A histidine on a helix, surrounded by lysines and arginines, marked the site where an antibody Fv was modelled against a DUF2188 domain-containing protein from Actinomycetes.

Target: MEGDVETLYENQLWKNRVEGHQRAANTAKSRAEAVKTGRHMAKARRSVHTVRAEDGTVASRDDYRTSRRGVPLPLE

Starting antibody: VH: EVQLQQSGPELVKPGASVKISCKASGYTFTTHEINWMKQSPEKSLEWIGEIDPKDGKTTDNQKFKAKATLTVDKSSSTAYMQLKSLTSEDSAVYYCARLLDGYWGQGTSVTVSS VL: DIVLTQSPASLAVSLGQRATISCRASESLLKAGVNFLQWYQQKPGQPPKVLIYAASKLESGVPARFSGSGSGTDFSLNIHPVEEDDIAMYFCQQDVSEPDTFGGGTKLEIK

The predicted pose of the binder on its target:
């Protein structure tokens, strides 16, 4: 969905990308930092946060559209 | 619903070790990091570190690196923190949490007395 | 490490009045357009409870009389009107940079 946040690993960097925007919003060297940043972005935007593993598979999905503490969504 | 259940209070002697458990329920254990915090009467909350339950990788506050060891057991959905070489300065309430989403354990009191 | 300095250390406020608690960071907490600053309430014998995240966003189930403001290095928690249920310790916390750090706390009392 537009506005959703995705945390992913690309070109040896962890990145946060907003759906509907093409450039990455930010980067980090560690997964932990990127996930933290991405989750705060999704909470502030009231959107879904998807975290991908290094291999591209979905590791977690949390829905902040209706609950600020998040609702876990199916991984796919 | 999401719950983090910690082990009970510990009364121990100086020089001993203690292992605090944090059992997670209400979600898939491997999807979110577990954070550990210390709260002593003389100090505010201090972040000890976090552990990714999927692979056991930790990010540690350097202040606690020699004191605390974080582990997980995926089969029991339980995170652990071991504190070693205890002194009276380690007497505190210790919390586990999914910090970013505000799910905290109830706390484990550790009292080190001679 | 980012130091969070809270003021005042204690505050006594009449019921129905306004309480304002300050948190100042030694470095900017702004990253990716978001301030990585939370406000917590802690009552005796309980774990901390998040009130405000991202400096100004109200957590689910938290009364609207709590509000947060500020950006960068200077932040405030505002409680208006103060009620008896608000007697607690209040902490700010940052997670923009590891290690995560907390403010020294502010004790709110009713006078």
């Amino acid at each position: 969905m537009e506005g959703d946040v995705e945390t992913l690993y690309e070109n040896q960097l962890w990145k946060n990308r907003v759906e509907g925007h093409q450039r990455a919003a930010n980067t980090a060297k560690s997964r932990a930092e990127a996930v933290k940043t991405g989750r705060h972005m999704a909470k502030a935007r009231r959107s879904v946060h998807t975290v991908r593993a290094e291999d591209g598979t979905v590791a977690s999905r949390d829905d902040y559209r209706t609950s600020r503490r998040g609702v876990p969504l199916p991984l796919e | 619903e999401v719950q983090l259940q910690q082990s009970g209070p510990e009364l121990v002697k100086p020089g001993a070790s203690v292992k605090i458990s944090c059992k997670a329920s209400g979600y898939t254990f491997t999807t979110h990091e577990i954070n550990w915090m210390k709260q002593s009467p003389e100090k505010s909350l201090e972040w000890i570190g976090e552990i990714d339950p999927k692979d056991g990788k930790t990010t540690d506050n350097q202040k606690f690196k020699a004191k605390a060891t974080l582990t997980v057991d995926k089969s029991s959905s339980t995170a652990y923190m071991q504190l070693k070489s205890l002194t009276s300065e380690d007497s505190a309430v210790y919390y586990c949490a999914r910090l970013l989403d505000g799910y905290w354990g109830q706390g484990t009191s550790v009292t080190v007395s001679s | 490490d980012i130091v969070l300095t809270q003021s005042p250390a204690s505050l006594a406020v009449s019921l129905g009045q306004r309480a304002t608690i300050s948190c100042r960071a030694s470095e900017s907490l702004l990253k990716a357009g978001v301030n990585f600053l939370q406000w917590y309430q802690q009552k005796p014998g309980q774990p901390p409870k998040v009130l405000i995240y991202a400096a100004s966003k109200l957590e689910s189930g938290v009364p609207a009389r709590f509000s947060g403001s500020g950006s960068g290095t200077d932040f405030s928690l505002n409680i208006h009107p103060v009620e008896e249920d608000d007697i607690a310790m209040y902490f700010c916390q940052q997670d923009v940079s590891e290690p995560d750090t907390f403010g020294g706390g502010t004790k709110l009392e009713i006078k």

Every structure and shift in binding described here was computed, not measured. The prefixes H: and L: denote heavy and light chain residues, numbered sequentially along each chain; unprefixed residues are the target's.

Round 1 changed H:glutamate 33 to tryptophan, H:tyrosine 103 to alanine, L:lysine 31 to serine and L:glutamate 59 to tyrosine. Predicted binding fell far behind that of the parent sequence, the best design so far. No reliable pose emerged, but the changes removed side chains that had formed salt bridges with Arg31 and Glu33 and rested against Arg69.

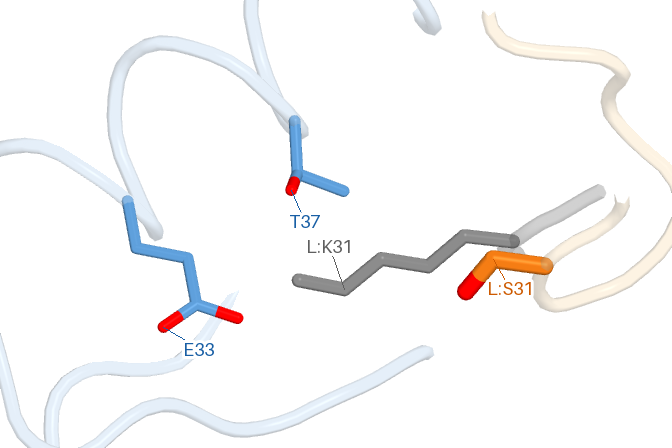
L:lysine 31 (gray) to serine (orange), overlaid on the parent pose, with target residues Glu33 and Thr37 in blue. Throughout, dashed lines are the polar contacts of just the one model drawn; some don't hold up in repeat predictions, and the text doesn't count them.

Round 2 changed H:lysine 54 to tyrosine and L:alanine 55 to glycine. With these in place, the binder was predicted to outperform the parent sequence by far, and both were kept. H:Lys54 had only grazed Ala59, whereas the tyrosine lay against Arg31. An aromatic ring plausibly suited that arginine better than another positive charge, though L:Gly55, without lasting target contact, may also have contributed.

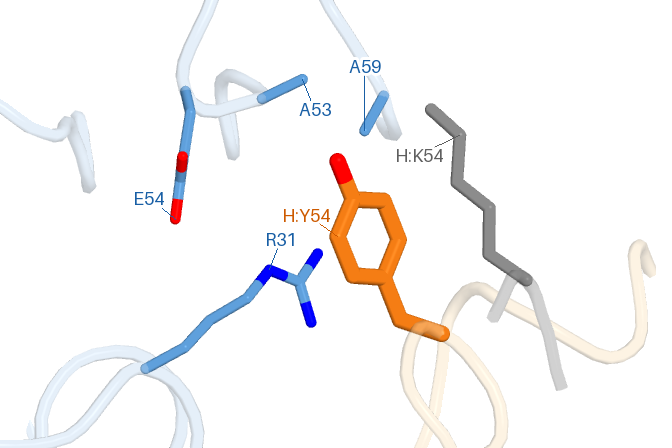
H:lysine 54 to tyrosine, with Arg31 and Ala59.

Round 3 changed H:tyrosine 54 to tryptophan and L:alanine 32 to leucine. In modelled binding, the variant was severely impaired. The tryptophan retained Arg31 and reached Ala53 and Ala59, while L:Leu32 traded Met41 for Asn26. These contacts did not readily explain so large a drop.

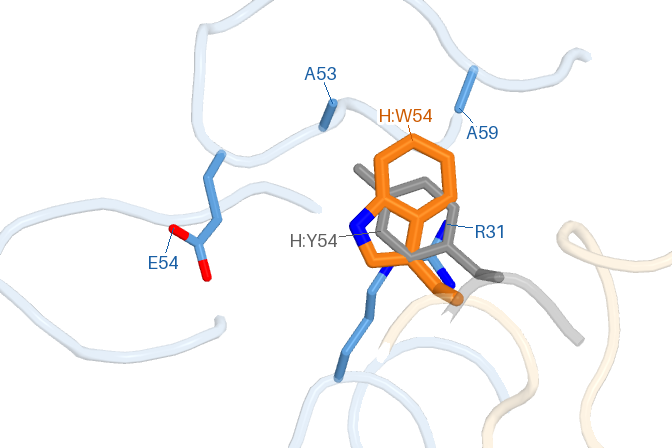
H:tyrosine 54 to tryptophan, with Arg31, Ala53 and Ala59.

Round 4 changed H:tyrosine 54 to proline, H:leucine 100 to alanine, L:lysine 31 to arginine and L:tyrosine 53 to tryptophan. The computed grip was much looser than before. The pose was uncertain, but alanine could hardly have filled the leucine's place against Arg39, His40 and Lys43, nor proline the tyrosine's against Arg31.

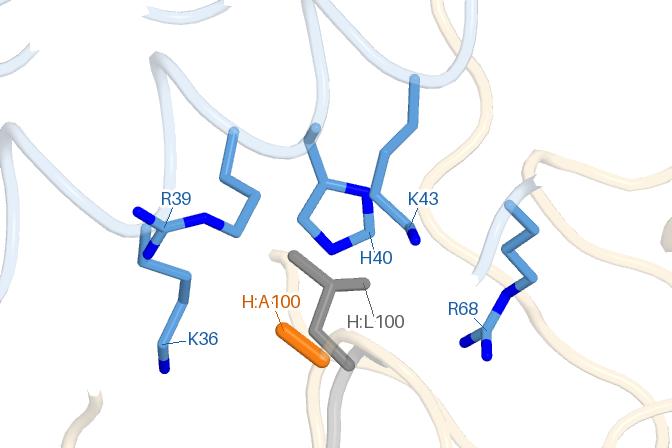
H:leucine 100 to alanine, overlaid on the parent pose, with Arg39, His40 and Lys43.

Round 5 changed L:alanine 32 to arginine and L:leucine 58 to proline. Predicted affinity sank far below that of the parent sequence. The complex could not be placed with confidence. A long, charged side chain may have fitted poorly where alanine had touched Met41, or proline may have distorted its loop.

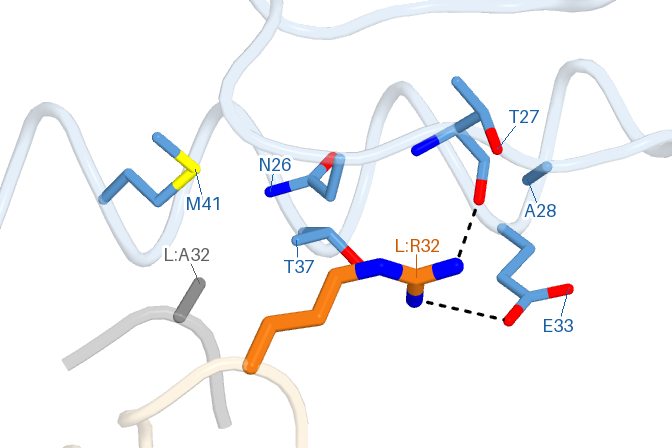
L:alanine 32 to arginine, with Asn26, Glu33 and Met41.

Round 6 changed H:leucine 100 to isoleucine and L:glutamine 38 to tryptophan. The modelled grip tightened, and both were carried forward. The leucine had met Arg39, His40 and Lys43; the isoleucine nestled against Lys36, Arg39 and His40. L:Trp38 leaned on His40, which the glutamine had only brushed. Elsewhere, H:His32 gained a hydrogen bond to Arg39. Closer packing around His40 was a plausible cause.

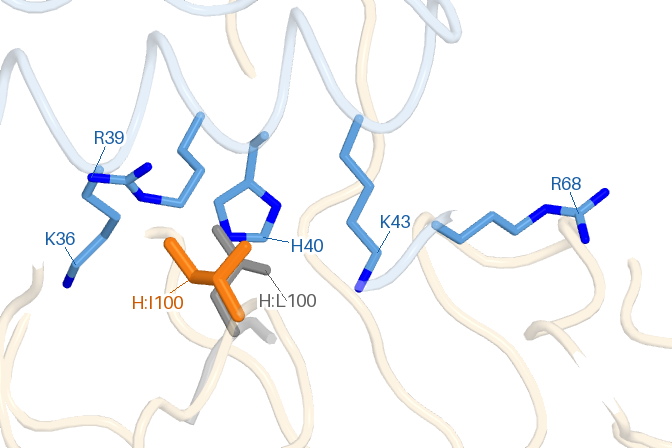
H:leucine 100 to isoleucine, with Lys36, Arg39 and His40.

Round 7 changed H:isoleucine 100 to aspartate and L:tyrosine 53 to phenylalanine. Predicted binding trailed that of the parent sequence by a wide margin. H:Asp100 formed a salt bridge with Arg39, but H:His32 lost its hydrogen bonds to Arg39 and Asp62. L:Phe53 lacked the tyrosine's hydrogen bond to the Lys43 backbone and its Arg68 contact. New charge pairs apparently could not compensate.

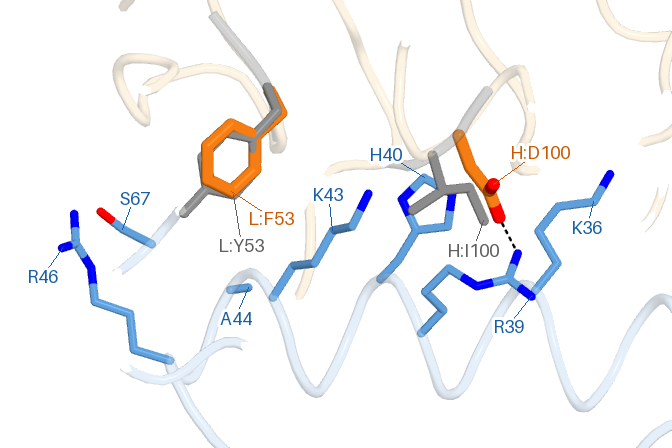
H:isoleucine 100 to aspartate and L:tyrosine 53 to phenylalanine, with Arg39, His40 and Lys43.

Round 8 changed H:threonine 31 to isoleucine and H:tyrosine 54 to phenylalanine. With this pair, the binder was expected to underperform the parent sequence badly. H:Ile31 met Ser60 as threonine had, but H:Phe54 scarcely reached Arg31. The tyrosine's hydroxyl may have helped position the ring, though neither change was tried alone.

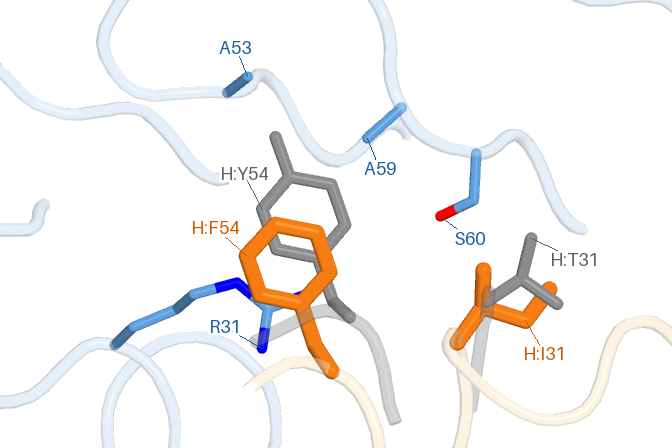
H:threonine 31 to isoleucine and H:tyrosine 54 to phenylalanine, with Arg31 and Ser60.

Round 9 changed H:isoleucine 100 to glutamate, H:aspartate 101 to tryptophan, L:alanine 32 to phenylalanine and L:phenylalanine 36 to leucine. Computed binding was greatly impaired. Without a dependable pose the cause stayed unclear, but the replaced residues had covered the helix from Lys36 to Met41 and hydrogen-bonded to Tyr64.

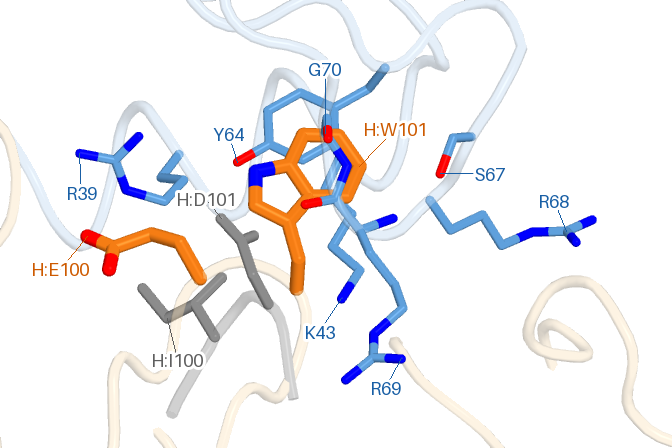
H:aspartate 101 to tryptophan and H:isoleucine 100 to glutamate, overlaid on the parent pose, with Arg39, Tyr64 and Arg69.

Round 10 changed L:tyrosine 53 to histidine and L:aspartate 95 to glycine. The predicted hold was far looser than before. L:His53 still touched Lys43 but gave up the backbone hydrogen bond and Arg68. Glycine, having no side chain, lost the aspartate's hydrogen bond to His40 and only skimmed Lys36. Either loss could have mattered.

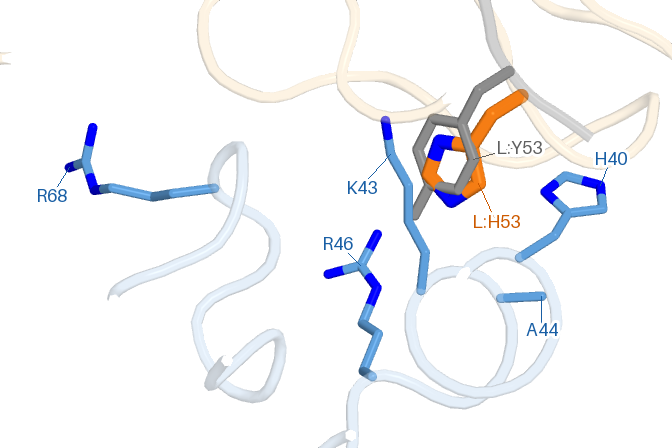
L:tyrosine 53 to histidine, with Lys43 and Arg68.

Round 11 changed H:arginine 98 to serine and H:isoleucine 100 to tyrosine. Expected affinity dropped far below that of the parent sequence. H:Tyr100 kept the isoleucine's partners, yet the bonds from H:His32 to Arg39 and L:Glu59 to Lys43 disappeared. The larger ring may have displaced its neighbours, or H:Arg98, which had no stable target contact, may have supported the loop.

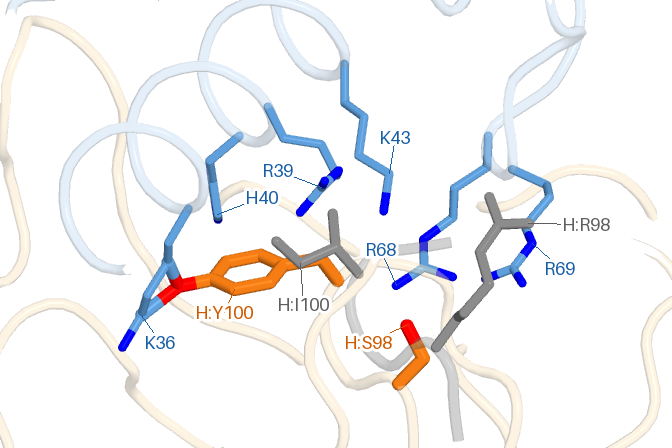
H:isoleucine 100 to tyrosine and H:arginine 98 to serine, with Lys36, Arg39 and His40.

Round 12 changed L:valine 34 to leucine and L:tyrosine 53 to aspartate. The modelled grip loosened. L:Leu34 added His40 to the valine's contacts, and L:Asp53 replaced ring packing with salt bridges to Lys43 and Arg68. Nearby, L:Ala32 left Met41 and L:Leu58 lost its backbone hydrogen bond to Arg68, suggesting that matching charge did not make up for fit.

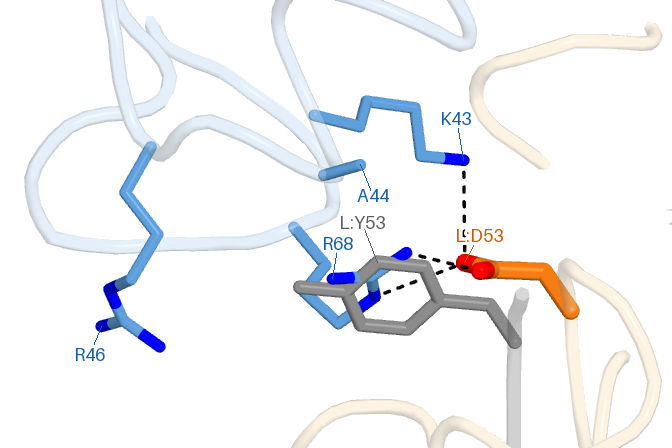
L:tyrosine 53 to aspartate, with Lys43 and Arg68.

Round 13 changed H:tyrosine 54 to leucine, H:glycine 56 to aspartate, H:isoleucine 100 to leucine and L:tryptophan 38 to glutamine. Computed binding trailed that of the parent sequence. H:Leu54 hardly met Arg31, both reversions gave up packing against His40, and H:Asp56 found no regular partner. Thinner packing was the likely cost.

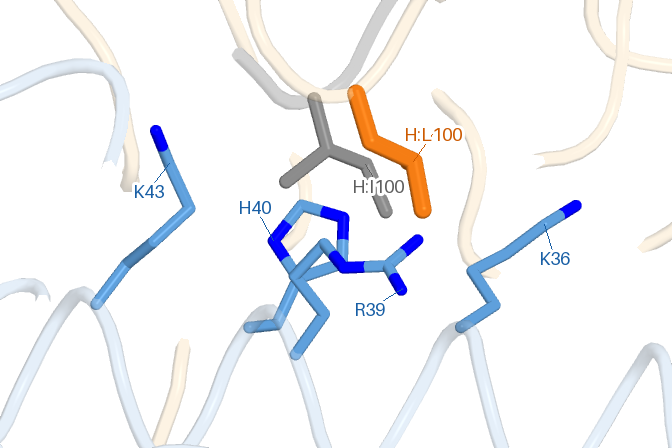
H:isoleucine 100 to leucine, with Lys36, Arg39 and His40.

Round 14 changed H:isoleucine 100 to glutamine and H:tyrosine 103 to isoleucine. With both in place, the binder was predicted to fall far short of the parent sequence. H:Gln100 hydrogen-bonded to Arg39 and the Lys36 backbone but left His40, while H:His32 lost Arg39. H:Ile103 kept little of the tyrosine's contact with Arg69. Polar bonds seemed a poor exchange for that packing.

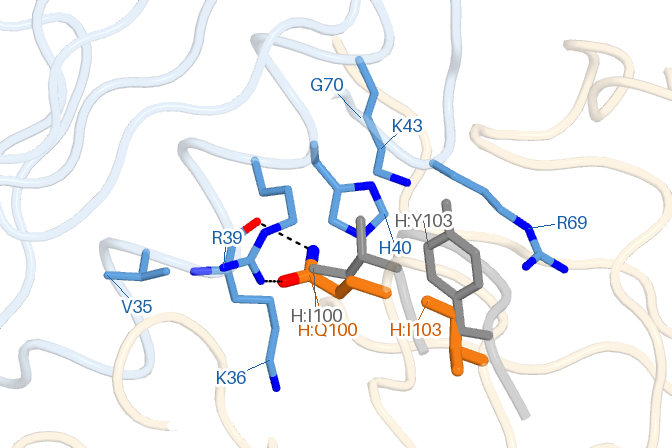
H:isoleucine 100 to glutamine and H:tyrosine 103 to isoleucine, with Lys36, Arg39 and Arg69.

Round 15 changed H:phenylalanine 29 to isoleucine, H:aspartate 55 to asparagine, H:glycine 102 to asparagine and L:tryptophan 38 to glutamine. Predicted affinity rose above that of the parent sequence, and all four were kept. H:Asn102 preserved glycine's backbone hydrogen bond to Arg69, H:Asn55 brushed Arg31, H:Ile29 made no lasting contact, and L:Gln38 largely released His40. These contacts explained little, although a salt bridge gained between H:Glu33 and Arg39 may have helped. That bridge had also appeared in rejected variants.

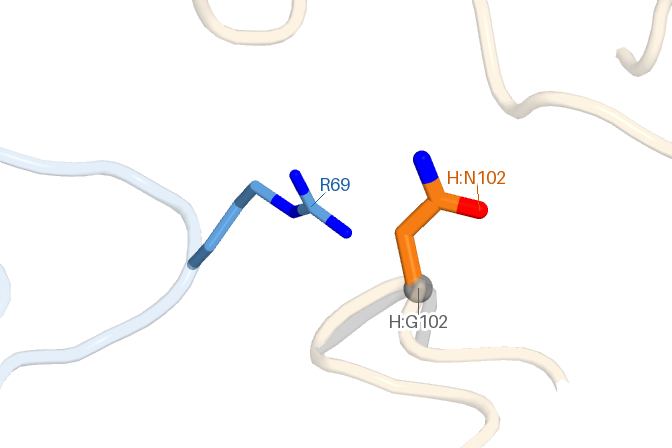
H:glycine 102 to asparagine, with Arg69.

This variant was the best overall, with predicted binding far above the start. It carried H:Ile29, H:Tyr54, H:Asn55, H:Ile100, H:Asn102 and L:Gly55.

Final antibody: VH: EVQLQQSGPELVKPGASVKISCKASGYTITTHEINWMKQSPEKSLEWIGEIDPYNGKTTDNQKFKAKATLTVDKSSSTAYMQLKSLTSEDSAVYYCARLIDNYWGQGTSVTVSS VL: DIVLTQSPASLAVSLGQRATISCRASESLLKAGVNFLQWYQQKPGQPPKVLIYAGSKLESGVPARFSGSGSGTDFSLNIHPVEEDDIAMYFCQQDVSEPDTFGGGTKLEIK

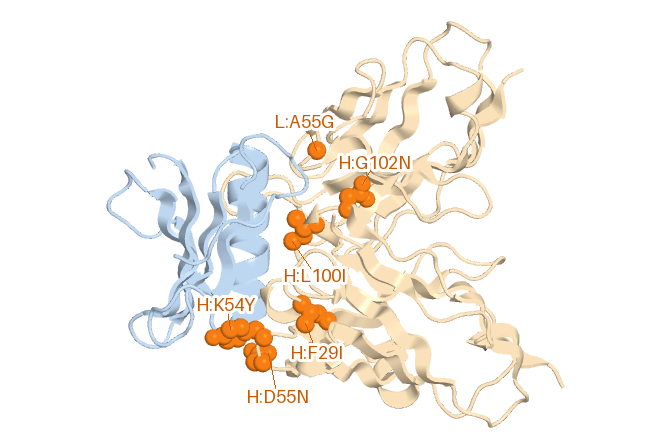
The final complex, with the target pale blue, the binder pale orange and side chains that differ from the start as orange spheres.

Against this target, the predictions favored a branched, nonpolar H:Ile100 amid Lys36, Arg39 and His40, with tyrosines against the basic side chains: H:Tyr54 on Arg31, H:Tyr103 on Arg69, and L:Tyr53 on Lys43 and Arg68. They favored keeping small L:Ala32 and L:Val34 beside Met41, aromatic L:Phe36 on His40, and the hydrogen bonds of H:His32, H:Asp101 and L:Asp95. Acidic H:Glu33, H:Asp52, L:Glu59, L:Glu98 and L:Asp100 paired with the site's positive charges, and L:Lys31 with Glu33.

The predictions disfavored variants with polar, tiny or aromatic replacements for H:Ile100, bulk in place of L:Ala32, or loss of any of those three tyrosines, even when salt bridges were gained. Because changes always came in groups, each single-position preference remained an inference.